The target was a MarR family transcriptional regulator from Akkermansia, with the sequence: MHLDLKSTIRRYYQIWLETNKLYSQWAEQHGITINTLLVLYMVRNTERCTQTDLCRMLMLPKQTVNSILKNLESRGYVSQQTDSADRRSKIIIFSPEGRDYAEHVLAELYEAESEAFNAMSPEEINGLISHSGAYLRHFRKAAHQ

The starting design was a 65-residue minibinder, with the sequence: MSDFLALNMAQNFLHGLEEKYREGEFRGSPRDIAEAAEELFEYLEEGDIGKLFRKMVEISDRYVD

The site centred on a largely hydrophobic, helical surface formed by target Tyr23, Leu38, Tyr41, Met57 and Leu109. Binder helix 1 lay along it, helix 3 met target Asn45, Asp53 and Arg56, and helix 2 reached target Phe139 and Arg140. All structures and binding effects described here were computed, not measured in a laboratory. Substitutions were made in the binder, each time on the best design so far, called the parent.

Trial 1 concerned p.Phe4Met/p.Met9Ile/p.Phe13Tyr/p.Phe53Leu. The old helix 1 residues touched target Phe117, Leu38 and Met59, among others, and binder Phe53 covered target Tyr41, Met42, Asn45 and Met57. The set was predicted to hurt binding greatly. Binder Leu53 lost target Tyr41, and Ile9 exchanged target Met57 for Met42. Removing two aromatic rings may have loosened the packing.

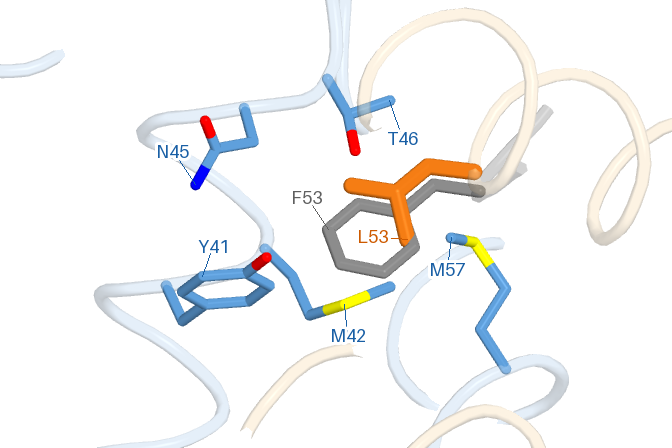
Substitution p.Phe53Leu near target Tyr41, Met42 and Met57, with the old side chain gray, the new one orange and target residues blue. Only one of the repeated predictions is pictured each time, with dashes for its possible hydrogen bonds; a bond that most other predictions lack is treated as absent in the text.

Trial 2 introduced p.Glu18Asp/p.Pro30Val/p.Glu38Ile/p.Ile49Val. Binder Glu18 had hydrogen-bonded to target Tyr13, and Glu38 had formed a salt bridge with target Arg140. After these substitutions, the binder showed a loss in predicted affinity. Both polar interactions disappeared, although Ile38 still lay against target Arg140. Aspartate, one methylene shorter than glutamate, perhaps could not reach from position 18.

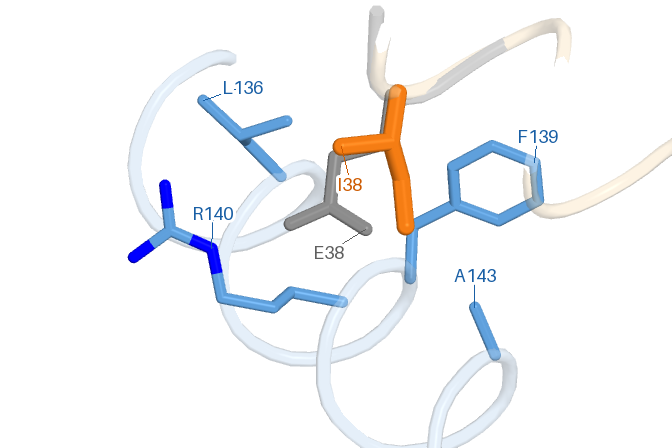
Substitution p.Glu38Ile near target Phe139 and Arg140.

Trial 3 tested p.Ser2Gly/p.Leu17Glu/p.Glu18Met/p.Val64Ile. Binder Leu17 had rested on target Met59 and Glu18 had bonded to target Tyr13, while the other two made only glancing contacts. The variant was predicted to engage the target far less tightly than the parent. It could not be placed reliably, so its contacts were unknown, but a charge facing methionine was a plausible liability.

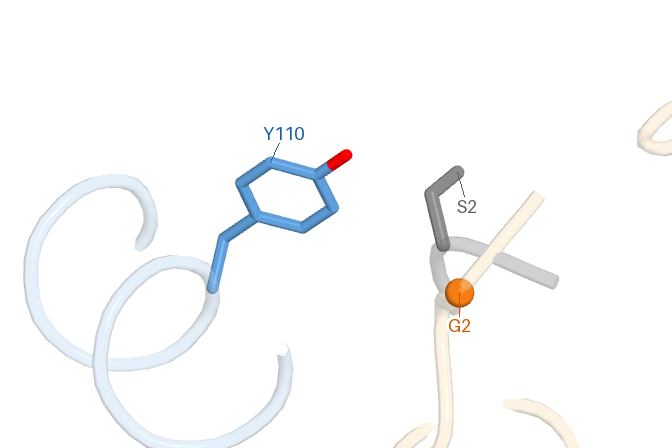
Substitution p.Ser2Gly near target Tyr110.

Trial 4 made p.Leu5Ile/p.Ala34Val/p.Glu38Lys/p.Met56Ile. Binder Leu5 had sat among target Tyr23, Leu38, Tyr41 and Leu109, with Ala34 and Glu38 against target Arg140. The set pushed predicted binding sharply downward, and no dependable arrangement emerged. Branching near the backbone at position 5, or repulsion between Lys38 and target Arg140, may have contributed.

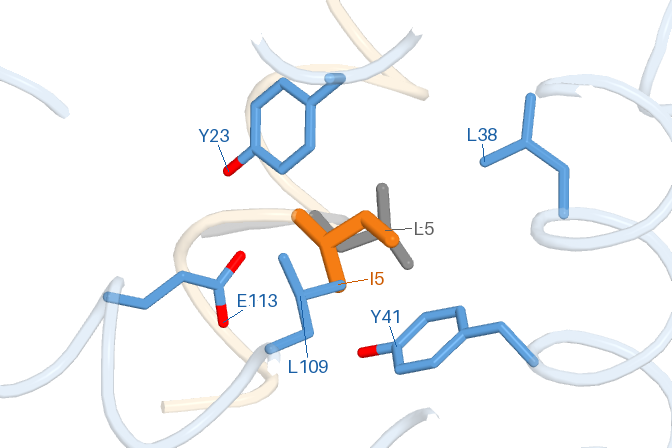
Substitution p.Leu5Ile among target Tyr23, Leu38, Tyr41 and Leu109.

Trial 5 combined p.Ser2Ala/p.Ala6Thr/p.Glu38Thr/p.Phe53Leu. Binder Ala6 had grazed target Tyr41, Phe53 had leaned on the same ring, and Glu38 had paired with target Arg140. The change was computed to be strongly affinity-reducing. The salt bridge was lost, yet Thr6 gained a hydrogen bond to target Tyr41 and Leu53 kept all four partners. The contacts did not explain so large a drop.

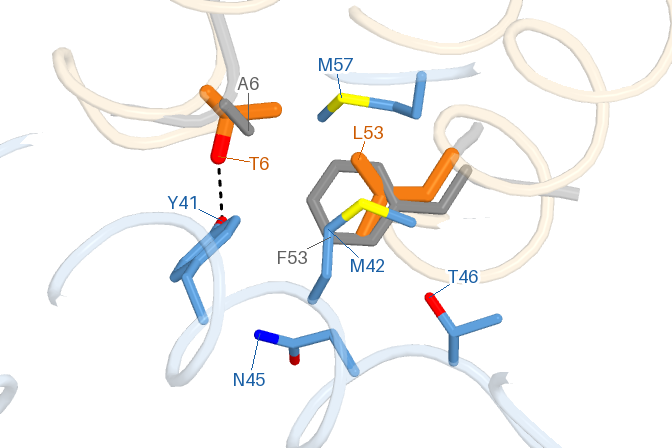
Substitutions p.Phe53Leu/p.Ala6Thr near target Tyr41, Met42 and Asn45.

Trial 6 introduced p.Leu5Phe/p.Leu14Ile/p.Glu38Gln/p.Asp61Ser. Binder Leu5 had occupied the pocket beside target Tyr23, while Glu38 and Asp61 had paired with target Arg140 and Arg56, respectively. With this set, the binder was expected to bind about as tightly, and the parent was retained. The binder shifted, and Phe5 additionally reached target Ile34 and Leu37. Both salt bridges vanished, although binder Asp65 formed one with target Arg56. Gains and losses may have cancelled.

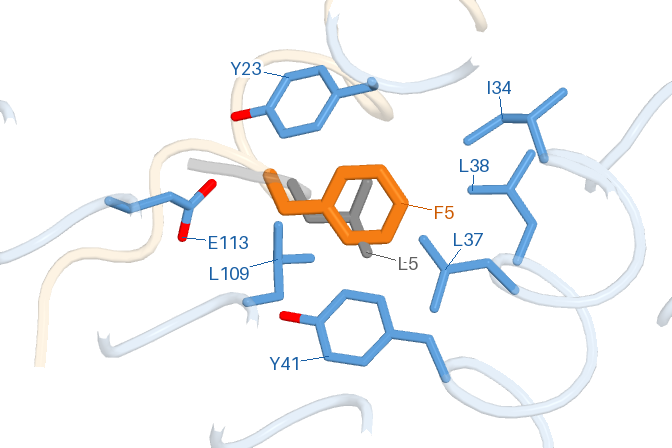
Substitution p.Leu5Phe among target Tyr23, Ile34, Leu37 and Tyr41.

Trial 7 concerned p.Met1Gln/p.Asp3Tyr/p.Leu5Phe/p.Phe53Leu. Binder Met1 and Asp3 had no stable contacts, whereas Leu5 and Phe53 both touched target Tyr41 and its neighbours. The set was predicted to help binding, and this variant became the parent. Phe5 again reached target Ile34 and Leu37, binder Ser2 settled against target Leu109, and Gln1 and Tyr3 made light contacts. Fuller occupation of the hydrophobic pocket, this time with binder Glu38 and Asp61 retained, was a likely contributor, although no substitution was tested alone.

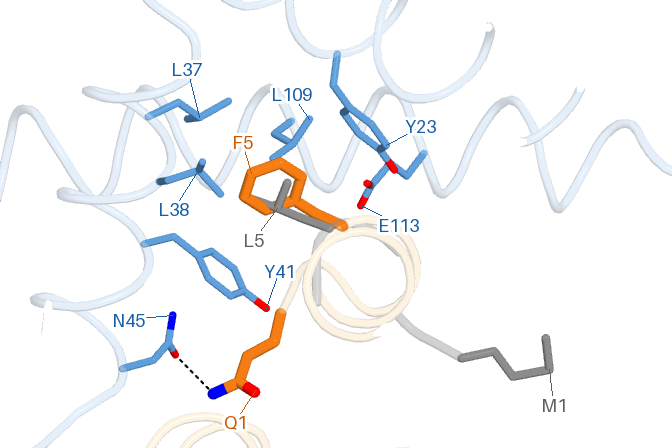
Substitutions p.Leu5Phe/p.Met1Gln near target Tyr23, Leu37, Tyr41 and Asn45.

Trial 8 tested p.Phe4Lys/p.Gln11Phe/p.Phe13Asp/p.Leu53Ile. Binder Phe4 had lain against target Glu113 and Phe117, Gln11 against target Trp16, and Phe13 against target Met57 and Met59. After the change, the binder showed a large loss in computed affinity and had no reliable placement. Two aromatic residues had become charged, which probably suited their mostly nonpolar surroundings poorly.

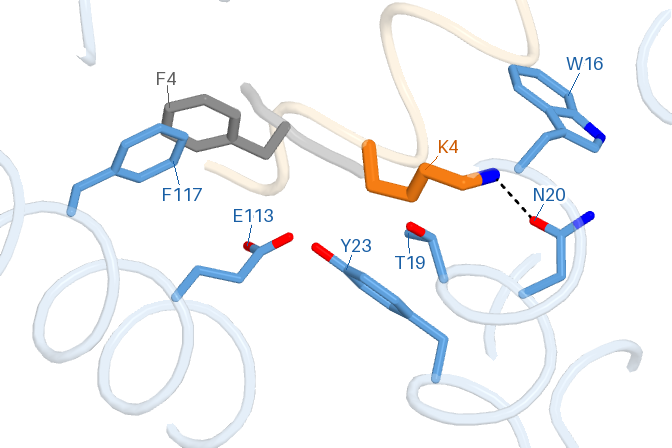
Substitution p.Phe4Lys near target Tyr23, Glu113 and Phe117.

Trial 9 made p.Ser2Thr/p.Met9Arg/p.Gly16Tyr/p.Asp61Glu. Binder Met9 had spanned target Leu38, Tyr41 and Met57, and Asp61 had paired with target Arg56. The variant was modelled as engaging the target less tightly than the parent. Thr2 and Tyr16 added packing, but Arg9 kept only target Leu38, and Glu61 lost the salt bridge and approached target Asp53. A charge on a hydrophobic patch and repulsion between carboxylates may have outweighed the additions.

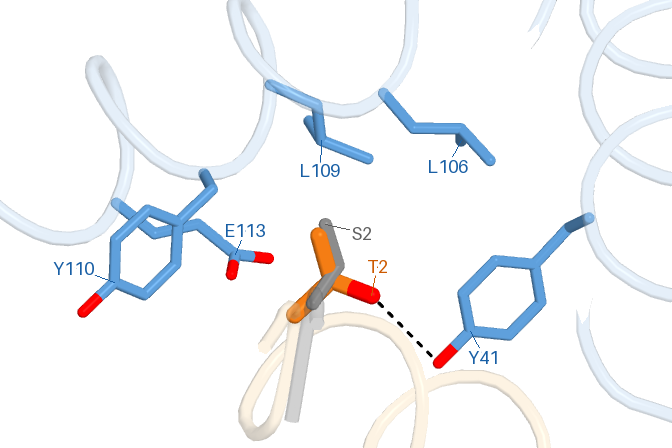
Substitution p.Ser2Thr near target Tyr41, Leu109 and Tyr110.

Trial 10 combined p.Phe4Met/p.Phe5Val/p.Ile49Phe/p.Asp61Asn. Binder Phe4 had touched target Phe117, Phe5 had filled the pocket, Ile49 had met target Tyr41 and Asn45, and Asp61 had paired with target Arg56. The set drove predicted binding far downward, leaving the complex unresolved. Valine was probably too small for the pocket, and neutral asparagine could not form a salt bridge.

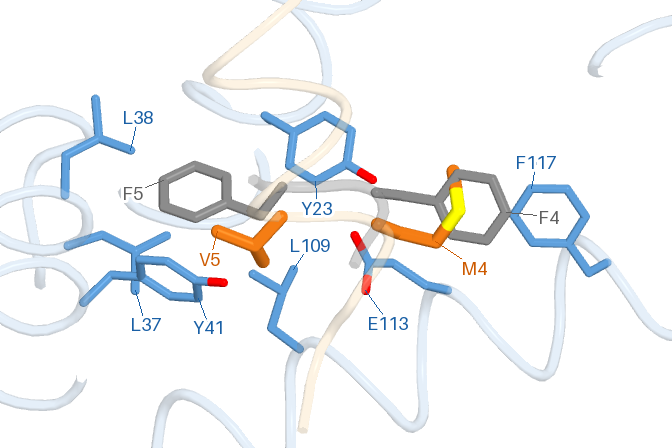
Substitutions p.Phe5Val/p.Phe4Met near target Tyr23, Leu37 and Phe117.

Trial 11 introduced p.Gln1Ile/p.Phe5Met/p.Arg54Lys/p.Val57Asn. Besides the pocket residue Phe5, this replaced binder Arg54, which paired with target Asp53, and Val57, which touched target Asp53, Arg56 and Met57. The change was predicted to reduce affinity greatly, and it yielded no trustworthy geometry. Losing a rigid ring in helix 1 and a nonpolar contact in helix 3 may have weakened both attachments.

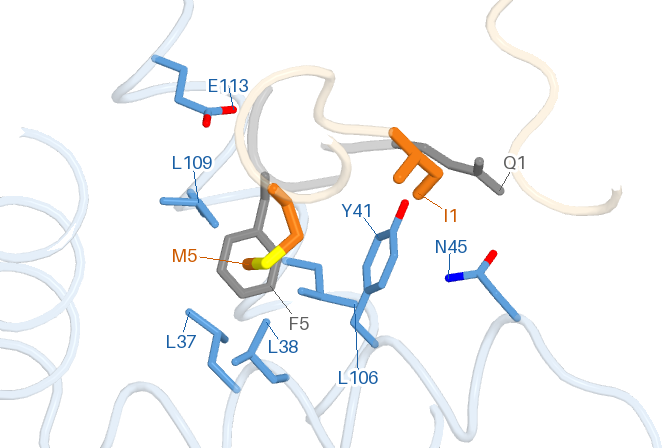
Substitutions p.Phe5Met/p.Gln1Ile near target Leu37, Tyr41 and Asn45.

Trial 12 tested p.Gln1Arg/p.Ser2Asn/p.Leu17Met/p.Asp61Arg. Binder Ser2 had contacted target Leu109 and Glu113, and Asp61 had paired with target Arg56. With these substitutions, the binder was expected to bind less tightly. Asn2 gave up those two partners and bonded to the backbone of target Leu106. Arg61 paired with target Asp53 instead, and binder Ser60 lost its hydrogen bond to target Arg56. The new interactions apparently did not compensate.

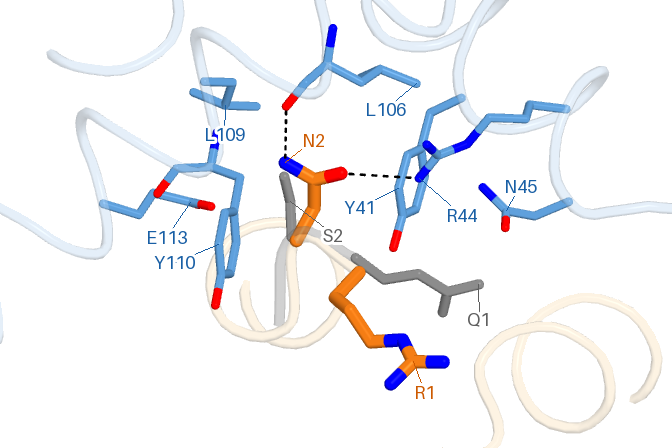
Substitutions p.Ser2Asn/p.Gln1Arg near target Tyr41, Leu106 and Tyr110.

Trial 13 concerned p.Phe4Ile/p.Ala6Val/p.Phe13Ile/p.Leu53Gln. Binder Phe4 had touched target Phe117, Ala6 and Leu53 had both met target Tyr41, and Phe13 had covered target Met57 and Met59. The set was predicted to hurt binding severely, and the binder's position was uncertain. Removing two rings and setting a polar amide beside target Met42 plausibly eroded hydrophobic packing.

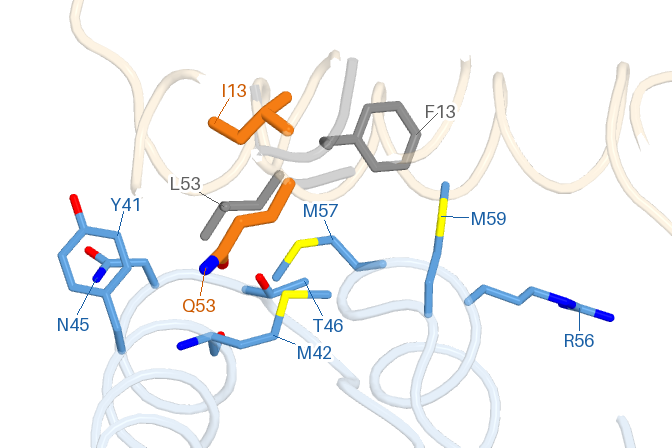
Substitutions p.Leu53Gln/p.Phe13Ile, laid onto the parent's pose, near target Tyr41, Met42, Met57 and Met59.

Trial 14 made p.Ser2Pro/p.Met9Ile/p.Phe13Tyr/p.Gly16Leu. Binder Ser2 had contacted target Tyr41, Leu109 and Glu113, Met9 and Phe13 had shared target Met57, and Gly16 had skimmed target Met59. After the change, the binder showed a gain in predicted affinity and became the parent. Pro2 nestled among target Tyr41, Leu106, Leu109 and Tyr110, and Leu16 rested on target Met59, although positions 9 and 13 lost target Met57. The backbone of binder Phe4 gained hydrogen bonds to target Tyr23 and Glu113. Proline may have ordered the start of helix 1, and leucine favours a helix more than glycine does.

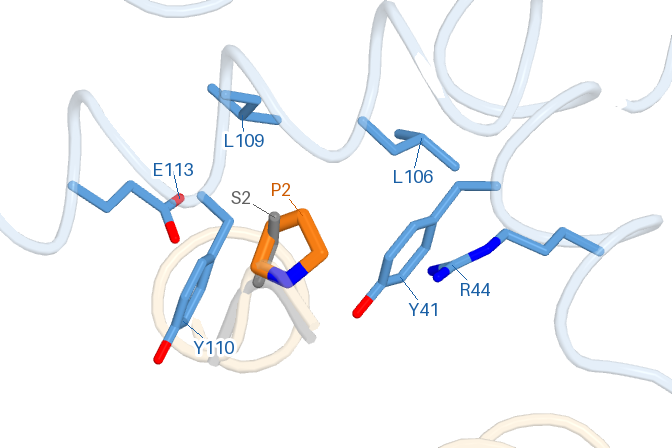
Substitution p.Ser2Pro among target Tyr41, Leu106, Leu109 and Tyr110.

Trial 15 combined p.Gln1Met/p.Phe5Leu/p.Val57Ile/p.Val64Leu. Binder Gln1 had hydrogen-bonded to target Tyr41, Arg44 and Asn45, and Phe5 had reached target Ile34 and Leu37. The variant was computed to engage the target far less tightly than the parent. Met1 offered only packing, Leu5 fell short of those two pocket residues, and helix 1 lost several contacts with target Met59. Together these losses probably loosened the helix's hold.

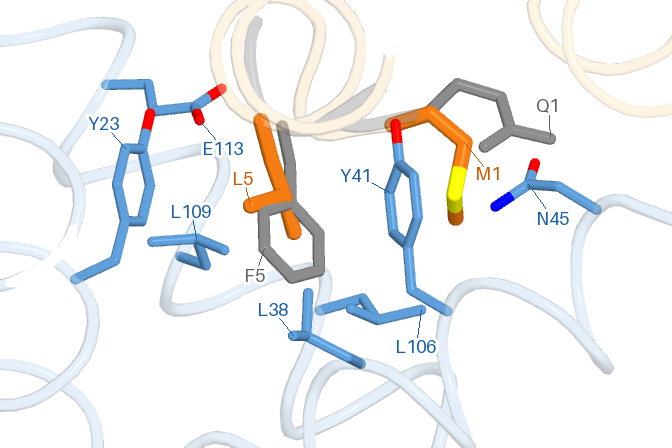
Substitutions p.Phe5Leu/p.Gln1Met near target Tyr23, Tyr41 and Asn45.

Trial 16 introduced p.Pro2Met/p.Ile9Met/p.His15Asp/p.Lys20Pro. Binder Pro2 and Ile9 had both touched target Tyr41, His15 had lain on target Trp16, and Lys20 on target Met59. The set pushed predicted binding steeply downward, without a credible docking arrangement. Proline at position 20, within helix 1, may have disrupted the backbone, and aspartate was probably a poor partner for tryptophan.

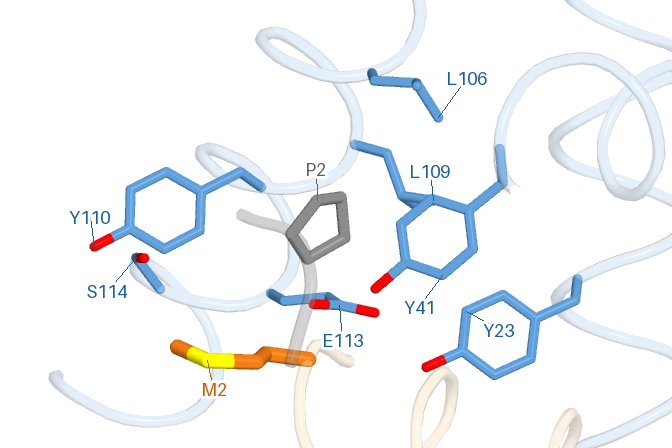
Substitution p.Pro2Met, laid onto the parent's pose, near target Tyr41, Leu109 and Tyr110.

Trial 17 tested p.Phe5Arg/p.Ala6Leu/p.Lys20Phe/p.Val64Ile. Binder Phe5 had filled the pocket, Ala6 had abutted target Tyr41, and Lys20 had touched target Met59. The change was modelled as strongly affinity-reducing, and no contacts could be assigned with confidence. Burying arginine among nonpolar residues was probably costly, and Leu6 may have crowded the target tyrosine.

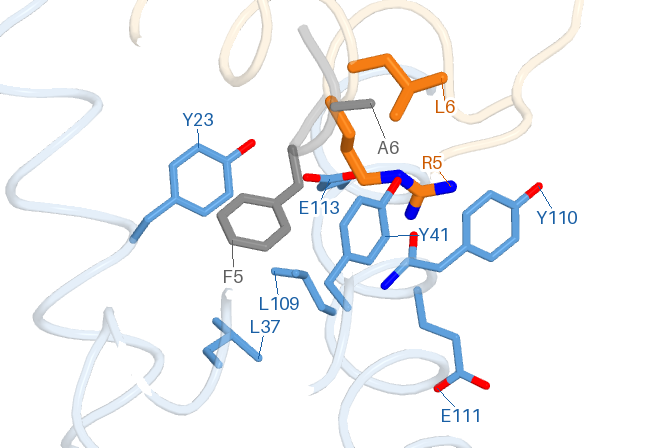
Substitutions p.Phe5Arg/p.Ala6Leu, laid onto the parent's pose, near target Tyr23, Leu37 and Tyr41.

Trial 18 made p.Pro2Leu/p.Phe4Met/p.Tyr13Lys/p.Leu17Phe. Binder Pro2 had sat beside target Tyr110, Phe4 had contacted target Tyr23, Glu113 and Phe117, and Tyr13 and Leu17 had shared target Met59. With this set, the binder was expected to bind much less tightly. Leu2 kept its neighbours and Lys13 gained hydrogen bonds to the target backbone, but Met4 made only faint contact and binder Ala6 left target Tyr41. The start of helix 1 was probably less well seated.

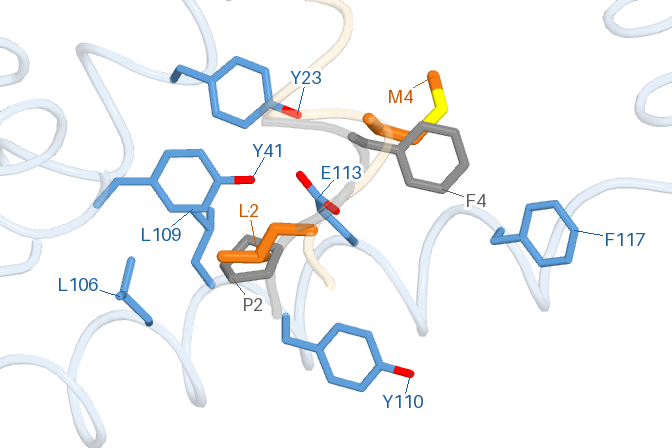
Substitutions p.Pro2Leu/p.Phe4Met near target Tyr23, Tyr110, Glu113 and Phe117.

The best design came from trial 14 and carried p.Met1Gln/p.Ser2Pro/p.Asp3Tyr/p.Leu5Phe/p.Met9Ile/p.Phe13Tyr/p.Gly16Leu/p.Phe53Leu. It was predicted to bind far better than the starting design, through a confidently modelled interface, and had the sequence: QPYFFALNIAQNYLHLLEEKYREGEFRGSPRDIAEAAEELFEYLEEGDIGKLLRKMVEISDRYVD

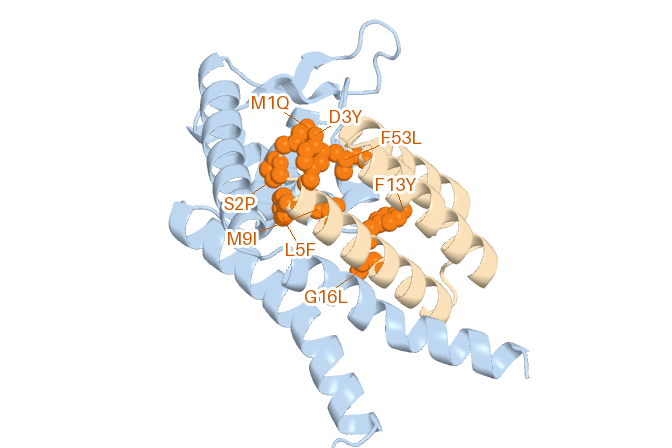
The whole final complex, with the target pale blue, the binder pale orange and side chains differing from the start as orange spheres.

Because substitutions came in groups, preferences at single positions remained inferences. The predictions favoured a binder anchored by the start of helix 1, with Phe5 reaching target Ile34 and Leu37, Phe4 against target Phe117, and backbone hydrogen bonds to target Tyr23 and Glu113. Around target Tyr41 they favoured a polar Gln1, a compact Pro2 and a small Ala6 on the binder. Further along, binder Asn8 and Asn12 supplied hydrogen bonds to target Asn20, although neither was varied. Nonpolar or aromatic side chains suited binder position 9, on target Leu38, and positions 13, 16 and 17, around target Met59. Helix 3 contributed hydrophobic packing from positions 49, 53, 56 and 57, and salt bridges from binder Arg54 and Asp61 to target Asp53 and Arg56, respectively. The predictions disfavoured sets that replaced binder Phe4 or Phe5, put charges at positions 5, 9, 13 or 17, placed proline within helix 1, or brought a carboxylate close to target Asp53.